Scientist: The site on this Burkholderiales universal stress protein puts greasy side chains and a strand's polar backbone next to charged residues. How does a minibinder cover the grease while giving the polar groups partners? Here are the sequences.

Target: MYQRILVPVDGSPTSNRGLDEAVRLARLTKGRLRLLHVIDELSLAGSMGAYAAYSDWMNVLRSNGAELLQQARSKVDAAGVAVDTVLHDNFTGPVHELAIDEARKWPADLIVIGTHGRRGLSRMVLGSSAEKILREAPVPVLLVRQPEAEAQA

Starting binder: MSYSEYRYWVLVDPKTGVIYIGVMSPGAIQRLVSENGELPIVKGPFASEEEAEEYAEEKVEEFAELDPEERAEAIEELLEEFEEALE

The predicted pose of the binder on its target:
């Protein structure tokens, strides 16, 4: 029961809190995690300005995403929980569809997402896509709230 | 999947005080509560996502203002209320 837990991660403190709680849950259920990161090329492109070559830019984004996932994976490995990772980009589809497809294909039996409280900026890992995941997910979803004091540190 | 079965819940981990919003059916909540050995405290179902989020935010801020001993007492009171509701 709740043996295959999908955890979206983005390296933020909010994402890390969700990951910590997913690890605790997986230890209780003796389950495993799959960490999902979706590269947001549109947001990064707007931030970086002019670029020399598309392939070089994509290599940077992919390398950053892989490093983020490896750091998160190392944390889960250190806790003794079975883990693997999936890296996607949003060129192949909307972010929420990529997450739902991953939950269906693996399959997941739970999705755990870190969030801020409403007063601490109601933002979820995966941004606006989290709302669509909540409404369309084929499995239960847990949203992990982060205390305001932790978000300020 | 039938979204008519999914409800909004607020869960509190009785050992850590971590607060969750759960989007799951009543059956899935019962399985989470009864099969994991470390029972989460469950409030709900809530009529809407907004109501669950308001309750969760209120508890997150309440717990953040308490020292560890006061927080443990507040969690214990919530657990007792939850267990009585199960009877």
């Amino acid at each position: 029961m709740y043996q295959r837990i999908l955890v979206p991660v983005d390296g933020s403190p909010t994402s890390n809190r969700g990951l910590d709680e997913a690890v605790r849950l997986a230890r209780l259920t003796k389950g495993r995690l799959r960490l999902l990161h979706v590269i947001d090329e549109l947001s990064l492109a707007g931030s970086m300005g002019a670029y020399a070559a598309y392939s070089d830019w994509m290599n940077v984004l992919r390398s950053n995403g892989a490093e983020l996932l490896q750091q998160a994976r190392s944390k889960v490995d250190a806790a003794g929980v079975a883990v693997d990772t999936v890296l996607h980009d949003n060129f192949t589809g909307p972010v929420h569809e990529l997450a739902i497809d991953e939950a269906r294909k693996w399959p997941a039996d739970l999705i755990v997402i870190g969030t801020h409280g409403r007063r601490g900026l109601s933002r979820m890992v995966l941004g606006s896509s989290a709302e669509k995941i909540l409404r369309e997910a084929p499995v239960p979803v847990l949203l992990v709230r982060q205390p305001e004091a932790e978000a300020q540190a | 999947m039938s979204y008519s079965e999914y409800r909004y819940w607020v869960l509190v981990d009785p050992k850590t005080g971590v607060i969750y919003i759960g989007v799951m059916s009543p059956g899935a909540i019962q399985r989470l509560v009864s099969e994991n050995g470390e029972l989460p405290i469950v409030k709900g179902p809530f009529a809407s996502e907004e109501e669950a989020e308001e309750y969760a935010e209120e508890k997150v801020e309440e717990f953040a203002e308490l020292d560890p001993e006061e927080r443990a007492e507040a969690i214990e009171e919530l657990l007792e209320e939850f267990e009585e509701a199960l009877e």

Colleague: Every structure and outcome here is a computed prediction, and none is an experimental measurement. At the start, the binder's second strand pairs with the target's, as binder I19, I21 and V23 make backbone hydrogen bonds to target R145, L143 and V141. The binder's first helix lies by target M1 and Y2, and its second reaches toward target E131.

Scientist: What does the binder mutation G22→Q do?

Colleague: Predicted affinity decreases. Binder G22 sits in the paired strand, only grazing target V141 and L142, and with glutamine there is no reliable model of the complex. There may be too little room for a side chain.

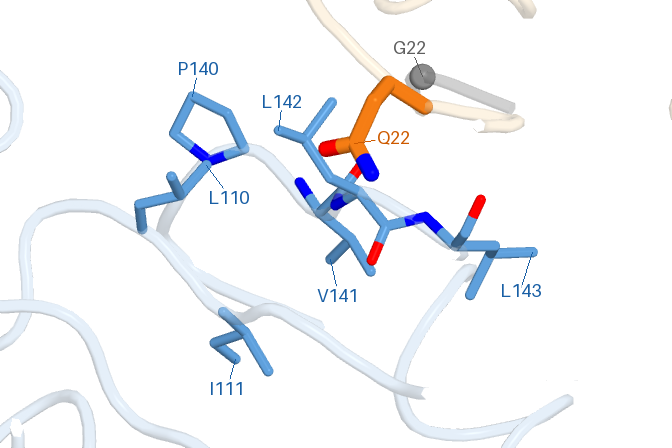
G22→Q laid onto the earlier pose near target V141 and L142, with the old side chain gray, the new one orange and target residues blue. Here and below, any dashes link polar atoms that lie close in one sampled model; the text follows the consensus of the predictions, so the two can differ.

Scientist: And V23→N, next door?

Colleague: That is expected to help greatly, and it becomes the running best. Binder N23 keeps valine's packing on target L134 and its backbone bond to target V141, and adds a hydrogen bond to the L134 backbone. A small amide can plausibly satisfy a polar group that valine cannot. Elsewhere, binder Y8 gains contact with target L134 and binder L32 with target L25, while binder Y3 shifts from target R135 and E136 toward P138.

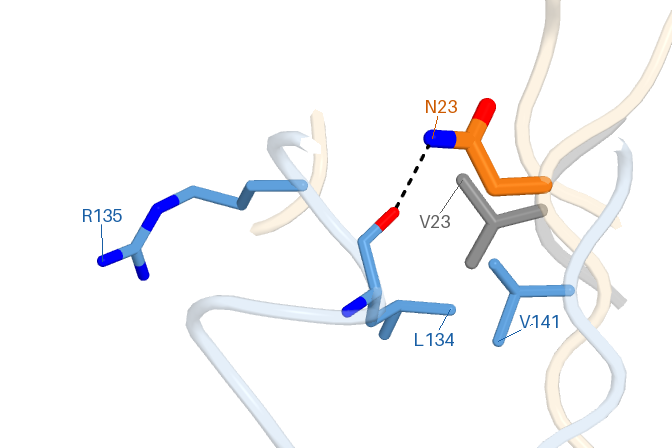
V23→N with target L134, R135 and V141.

Scientist: Building on that, what about M24→L/R31→V/L32→I?

Colleague: The combination is predicted to be very harmful. In the running best, binder M24 rests on target P140, while in the first helix R31 lies against target M1 and Y2, and L32 against target Y2, L25 and L142. The variant has no dependable pose. Shorter or differently branched side chains may fit this patch poorly, though the three effects can't be separated.

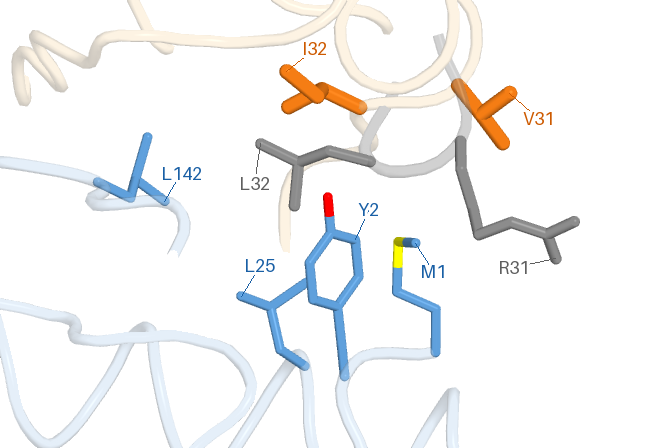
R31→V and L32→I laid onto the earlier pose, with target M1, Y2, L25 and L142.

Scientist: How does Y3→M/I19→V/V60→Y fare?

Colleague: Predicted affinity decreases sharply. Binder Y3, in a loop, hydrogen-bonds to the backbone of target A137 and packs against it and P138. Binder I19 pairs with target R145, which V60 brushes from the second helix. The variant's placement is uncertain, so losing the hydroxyl at position 3 and crowding at 60 are only possible explanations.

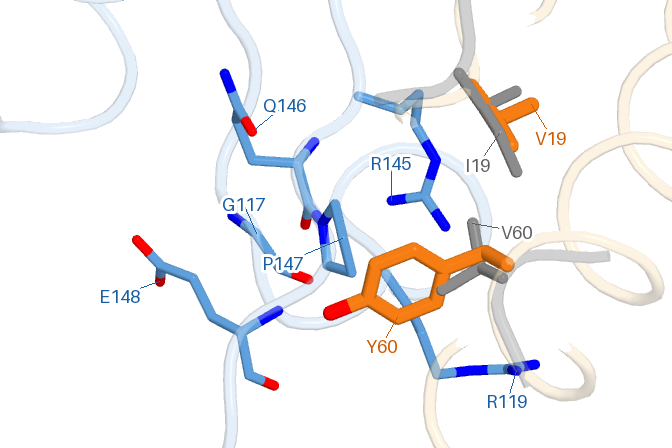
V60→Y and I19→V laid onto the earlier pose near target R119, R145 and P147.

Scientist: What if the step is just L32→V?

Colleague: It is expected to hurt badly. Binder L32 spans target Y2, L25 and L142, and the valine variant yields no trustworthy complex. Valine is also greasy, but it is shorter and less suited to a helix, so reach and shape probably matter here.

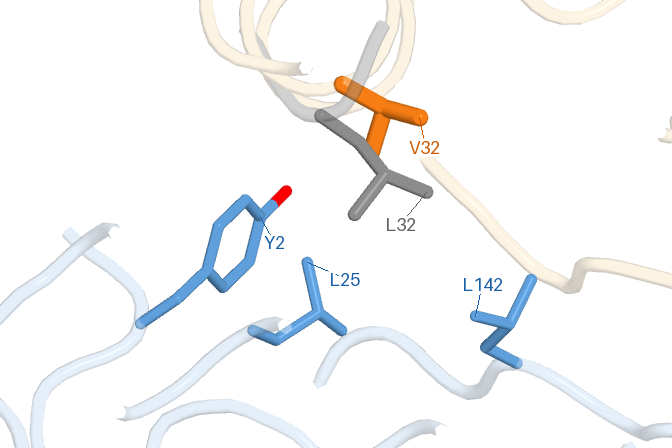
L32→V laid onto the earlier pose, with target Y2, L25 and L142.

Scientist: Take G22→S/E49→N/E57→S.

Colleague: A large decrease in predicted affinity follows. In the binder's second helix, E49 packs on target L134 and R135 and forms a salt bridge with the latter, despite the like charge of target E131 nearby. Binder E57 lies against target R119. No pose is convincing after the change. Removing acids beside arginines could be costly, as could replacing G22 again.

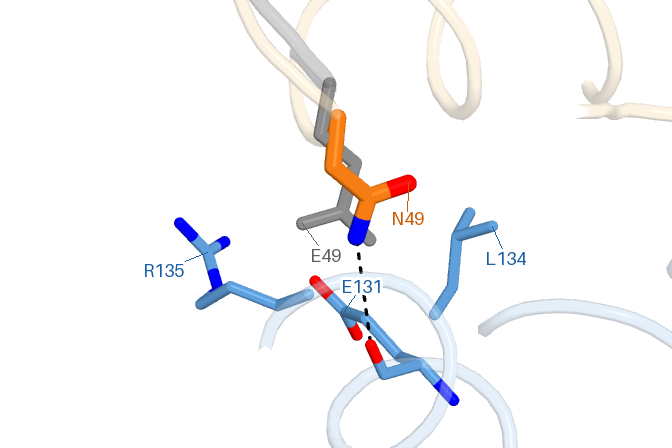
E49→N with target E131, L134 and R135.

Scientist: What happens with Y6→R/A28→Q/E53→F?

Colleague: Predicted affinity increases substantially, making this the running best. Binder E53 sits near the like charge of target E131, whereas F53 packs against target M124, L126, L134 and L143. In the binder's loop, R6 trades tyrosine's packing on target V139 and P140 for a hydrogen bond to the A137 backbone. Binder Q28, in the first helix, keeps the backbone bond to target Y2 and adds contact with P140. Binder I21 also gains packing on target M124 and L143. Exchanging repulsion for a buried ring is an attractive explanation, but no mutation here is tested alone.

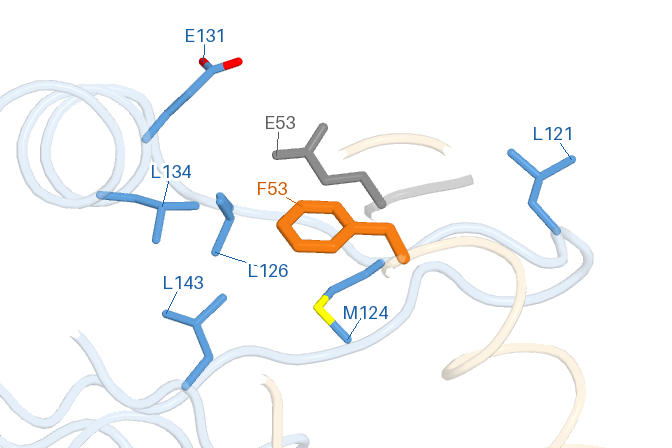
E53→F with target M124, L126, E131, L134 and L143.

Scientist: From that design, how does Y20→F do?

Colleague: It is predicted to be harmful. Binder Y20, on the paired strand, packs on target E21, L142 and V144 and hydrogen-bonds to E21. Phenylalanine keeps the packing and adds target L143, but cannot make that bond, which suggests the hydroxyl is useful. Binder I21 and F53 also lose target M124.

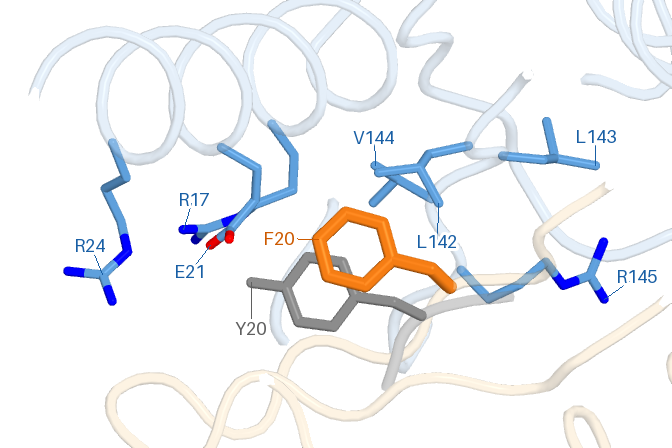
Y20→F with target E21, L142, L143 and V144.

Scientist: And V18→S/I29→L/N36→A?

Colleague: Together they are expected to hurt. Binder V18, on the second strand, skims target V144, R145 and P147, while S18 hydrogen-bonds to target E21. In the first helix, position 29 stays marginal to target Y2, and A36 gains packing on target L28. These gains may be outweighed by binder I21 losing its packing on target M124 and L143, and F53 losing M124.

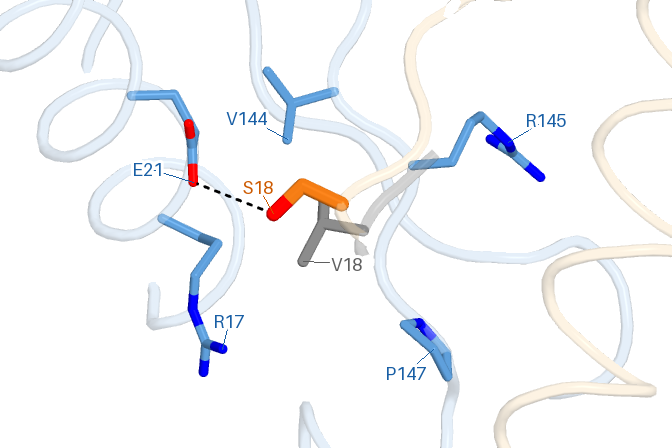
V18→S with target E21, V144, R145 and P147.

Scientist: What about R6→K/I21→E/L32→I?

Colleague: Predicted affinity decreases steeply. The model no longer settles on a pose. Binder I21 lies against target M124 and L143, an unwelcoming place for a carboxylate. However, the step also alters binder R6, which bonds to target A137, and L32, which rests on target Y2 and L25, so the cause stays open.

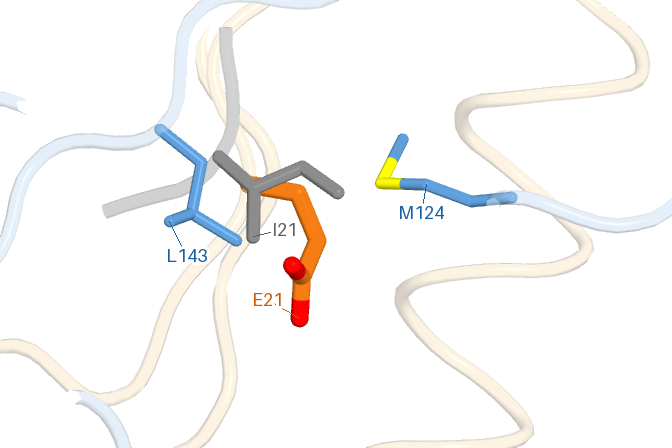
I21→E laid onto the earlier pose, with target M124 and L143.

Scientist: Where does R6→T/E35→L/E61→Q come out?

Colleague: It is predicted to be harmful. Binder T6 loses arginine's bond to the target A137 backbone, perhaps for lack of reach. In the first helix, position 35 moves from target M1 to T29. In the second, position 61 gives up a faint contact with target L121 and S122. Binder I21 and F53 again lose target M124.

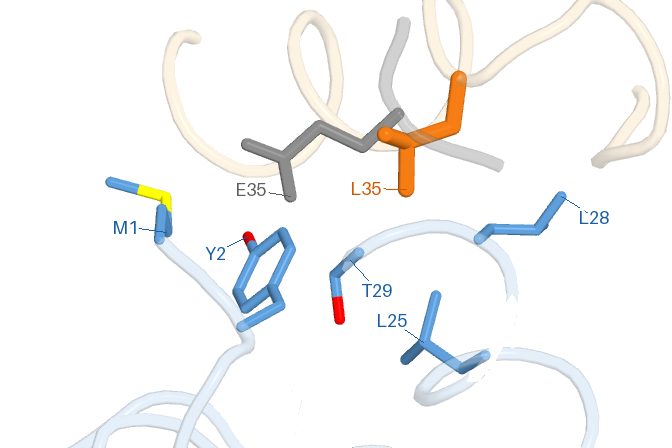
E35→L with target M1, Y2, L25, L28 and T29.

Scientist: Suppose the step is R6→Y/M24→W/F53→Y.

Colleague: That is expected to hurt severely. It changes the binder residues that bond to target A137, cover target P140 and L142, and fill the patch around target L126, and no credible pose remains. Tryptophan may be too bulky at 24, or a hydroxyl unwelcome at 53. Tyrosine at 6 is compatible with a defined pose in earlier designs.

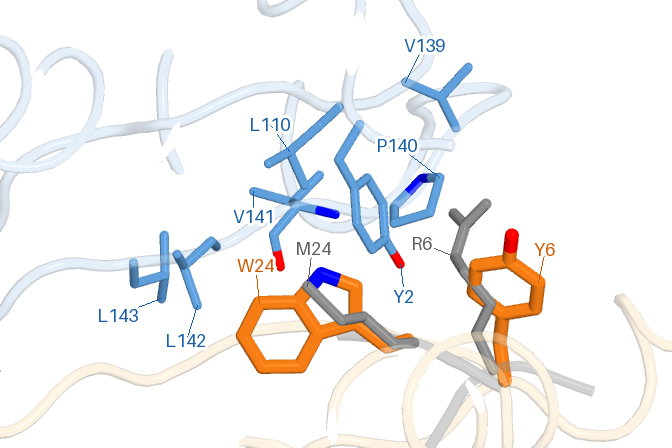
R6→Y and M24→W laid onto the earlier pose near target V139, P140 and L142.

Scientist: What does V18→S do by itself?

Colleague: Predicted affinity decreases greatly, more than when it comes with other mutations. In place of valine's light contacts, binder S18 now hydrogen-bonds to target Q146, but binder E57 loses a salt bridge with target R145 and F53 loses target M124. Valine may support the strand better, and a new hydrogen bond evidently guarantees no predicted gain.

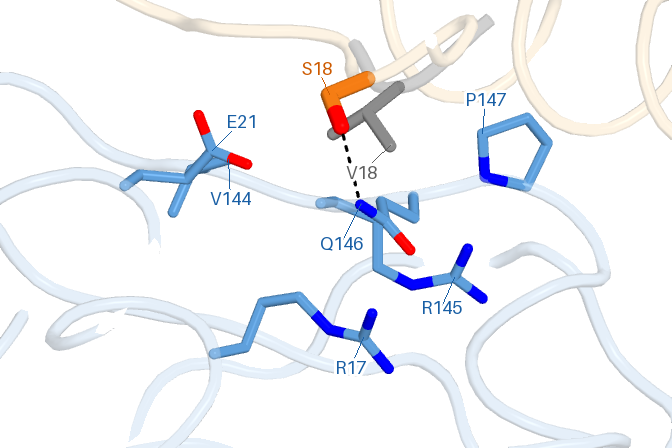
V18→S with target E21, V144, R145, Q146 and P147.

Scientist: And E49→L?

Colleague: It is expected to hurt. Binder L49 packs on target L134 and R135, giving up both the salt bridge to R135 and the repulsion from target E131. Binder E50 takes over both interactions, so the charge conflict merely moves. Meanwhile, binder N23 loses packing on target L134 and I21 on target M124, which may explain the cost.

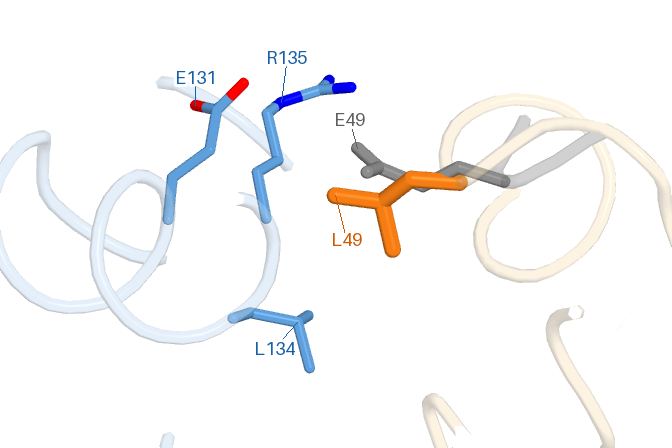
E49→L with target E131, L134 and R135.

Scientist: How about R31→P?

Colleague: The mutation is predicted to be harmful. Binder R31 lies against target M1, whereas proline holds no lasting contact. Proline also lacks the backbone hydrogen that a helix uses, so it may distort the first helix. Farther away, binder F53 loses target M124 and L126.

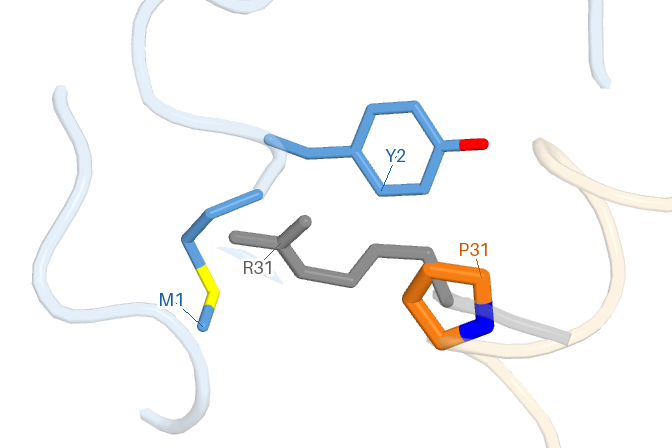
R31→P with target M1 and Y2.

Scientist: What comes of R6→N/I29→A/L32→G?

Colleague: Predicted affinity decreases by a wide margin. Binder N6 loses the bond to target A137, A29 loses a light touch on target Y2, and G32 only grazes target M1 and Y2, where leucine packs on Y2 and L25. Binder Q28 also loses its backbone bond to target Y2. This fits the result for L32→V, although all three mutations may contribute.

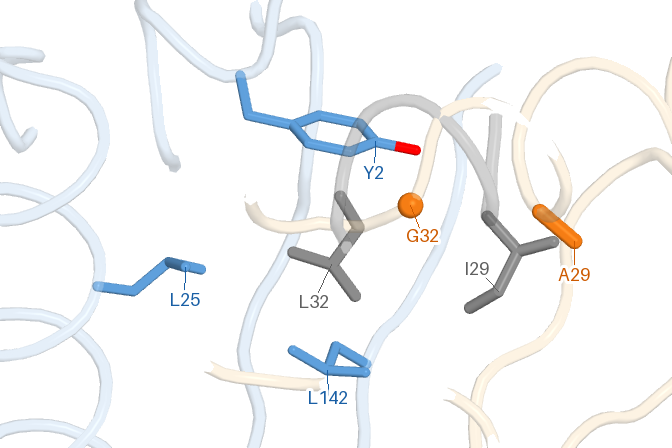
L32→G and I29→A with target Y2, L25 and L142.

Scientist: And I19→Y?

Colleague: It is predicted to be strongly harmful. Binder Y19 keeps the backbone bond to target R145 and adds packing on it, while binder V60 loses its contact with R145 and I21 its packing on target L143. The ring may displace its neighbors, but the contacts don't fully explain so large an effect.

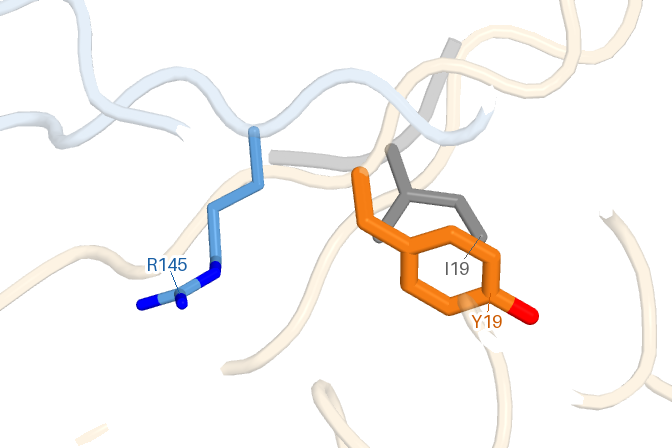
I19→Y with target R145.

Scientist: Which design is best overall?

Colleague: The one carrying Y6→R/V23→N/A28→Q/E53→F. Its predicted affinity is far above the start's, and its interface is modelled with confidence.

Final binder: MSYSERRYWVLVDPKTGVIYIGNMSPGQIQRLVSENGELPIVKGPFASEEEAFEYAEEKVEEFAELDPEERAEAIEELLEEFEEALE

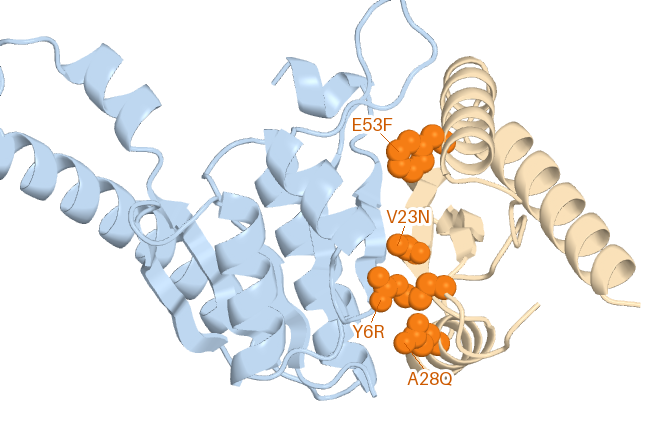
The final complex, with the target pale blue, the binder pale orange and side chains that differ from the start as orange spheres.

Scientist: So what does this target want from a binder?

Colleague: The predictions favor a strand paired with target V141, L143 and R145 through binder positions 23, 21 and 19. Along it they favor valine at 18, isoleucine at 19, tyrosine at 20 to bond with target E21, and glycine at 22. Asparagine at 23 gives the only isolated gain, though its bond to the target L134 backbone is not seen in the final model.

The favored design covers the target's M124, L126, L134 and L143 patch with binder F53, helped by I21, and many poorer variants lose contact with M124. Binder M24 and Q28 cover target P140, and L32 reaches target Y2 and L25. Around the rim, binder D13, E49 and E57 pair with target R24, R135 and R145, while binder R6 bonds to the target A137 backbone.

The predictions disfavor shortening binder L32, dropping the hydroxyl at 20, serine at 18, tyrosine at 19, glutamine at 22, proline at 31 and leucine at 49. Charge at 21 and extra bulk at 24 also look risky, though that evidence comes only from combined mutations.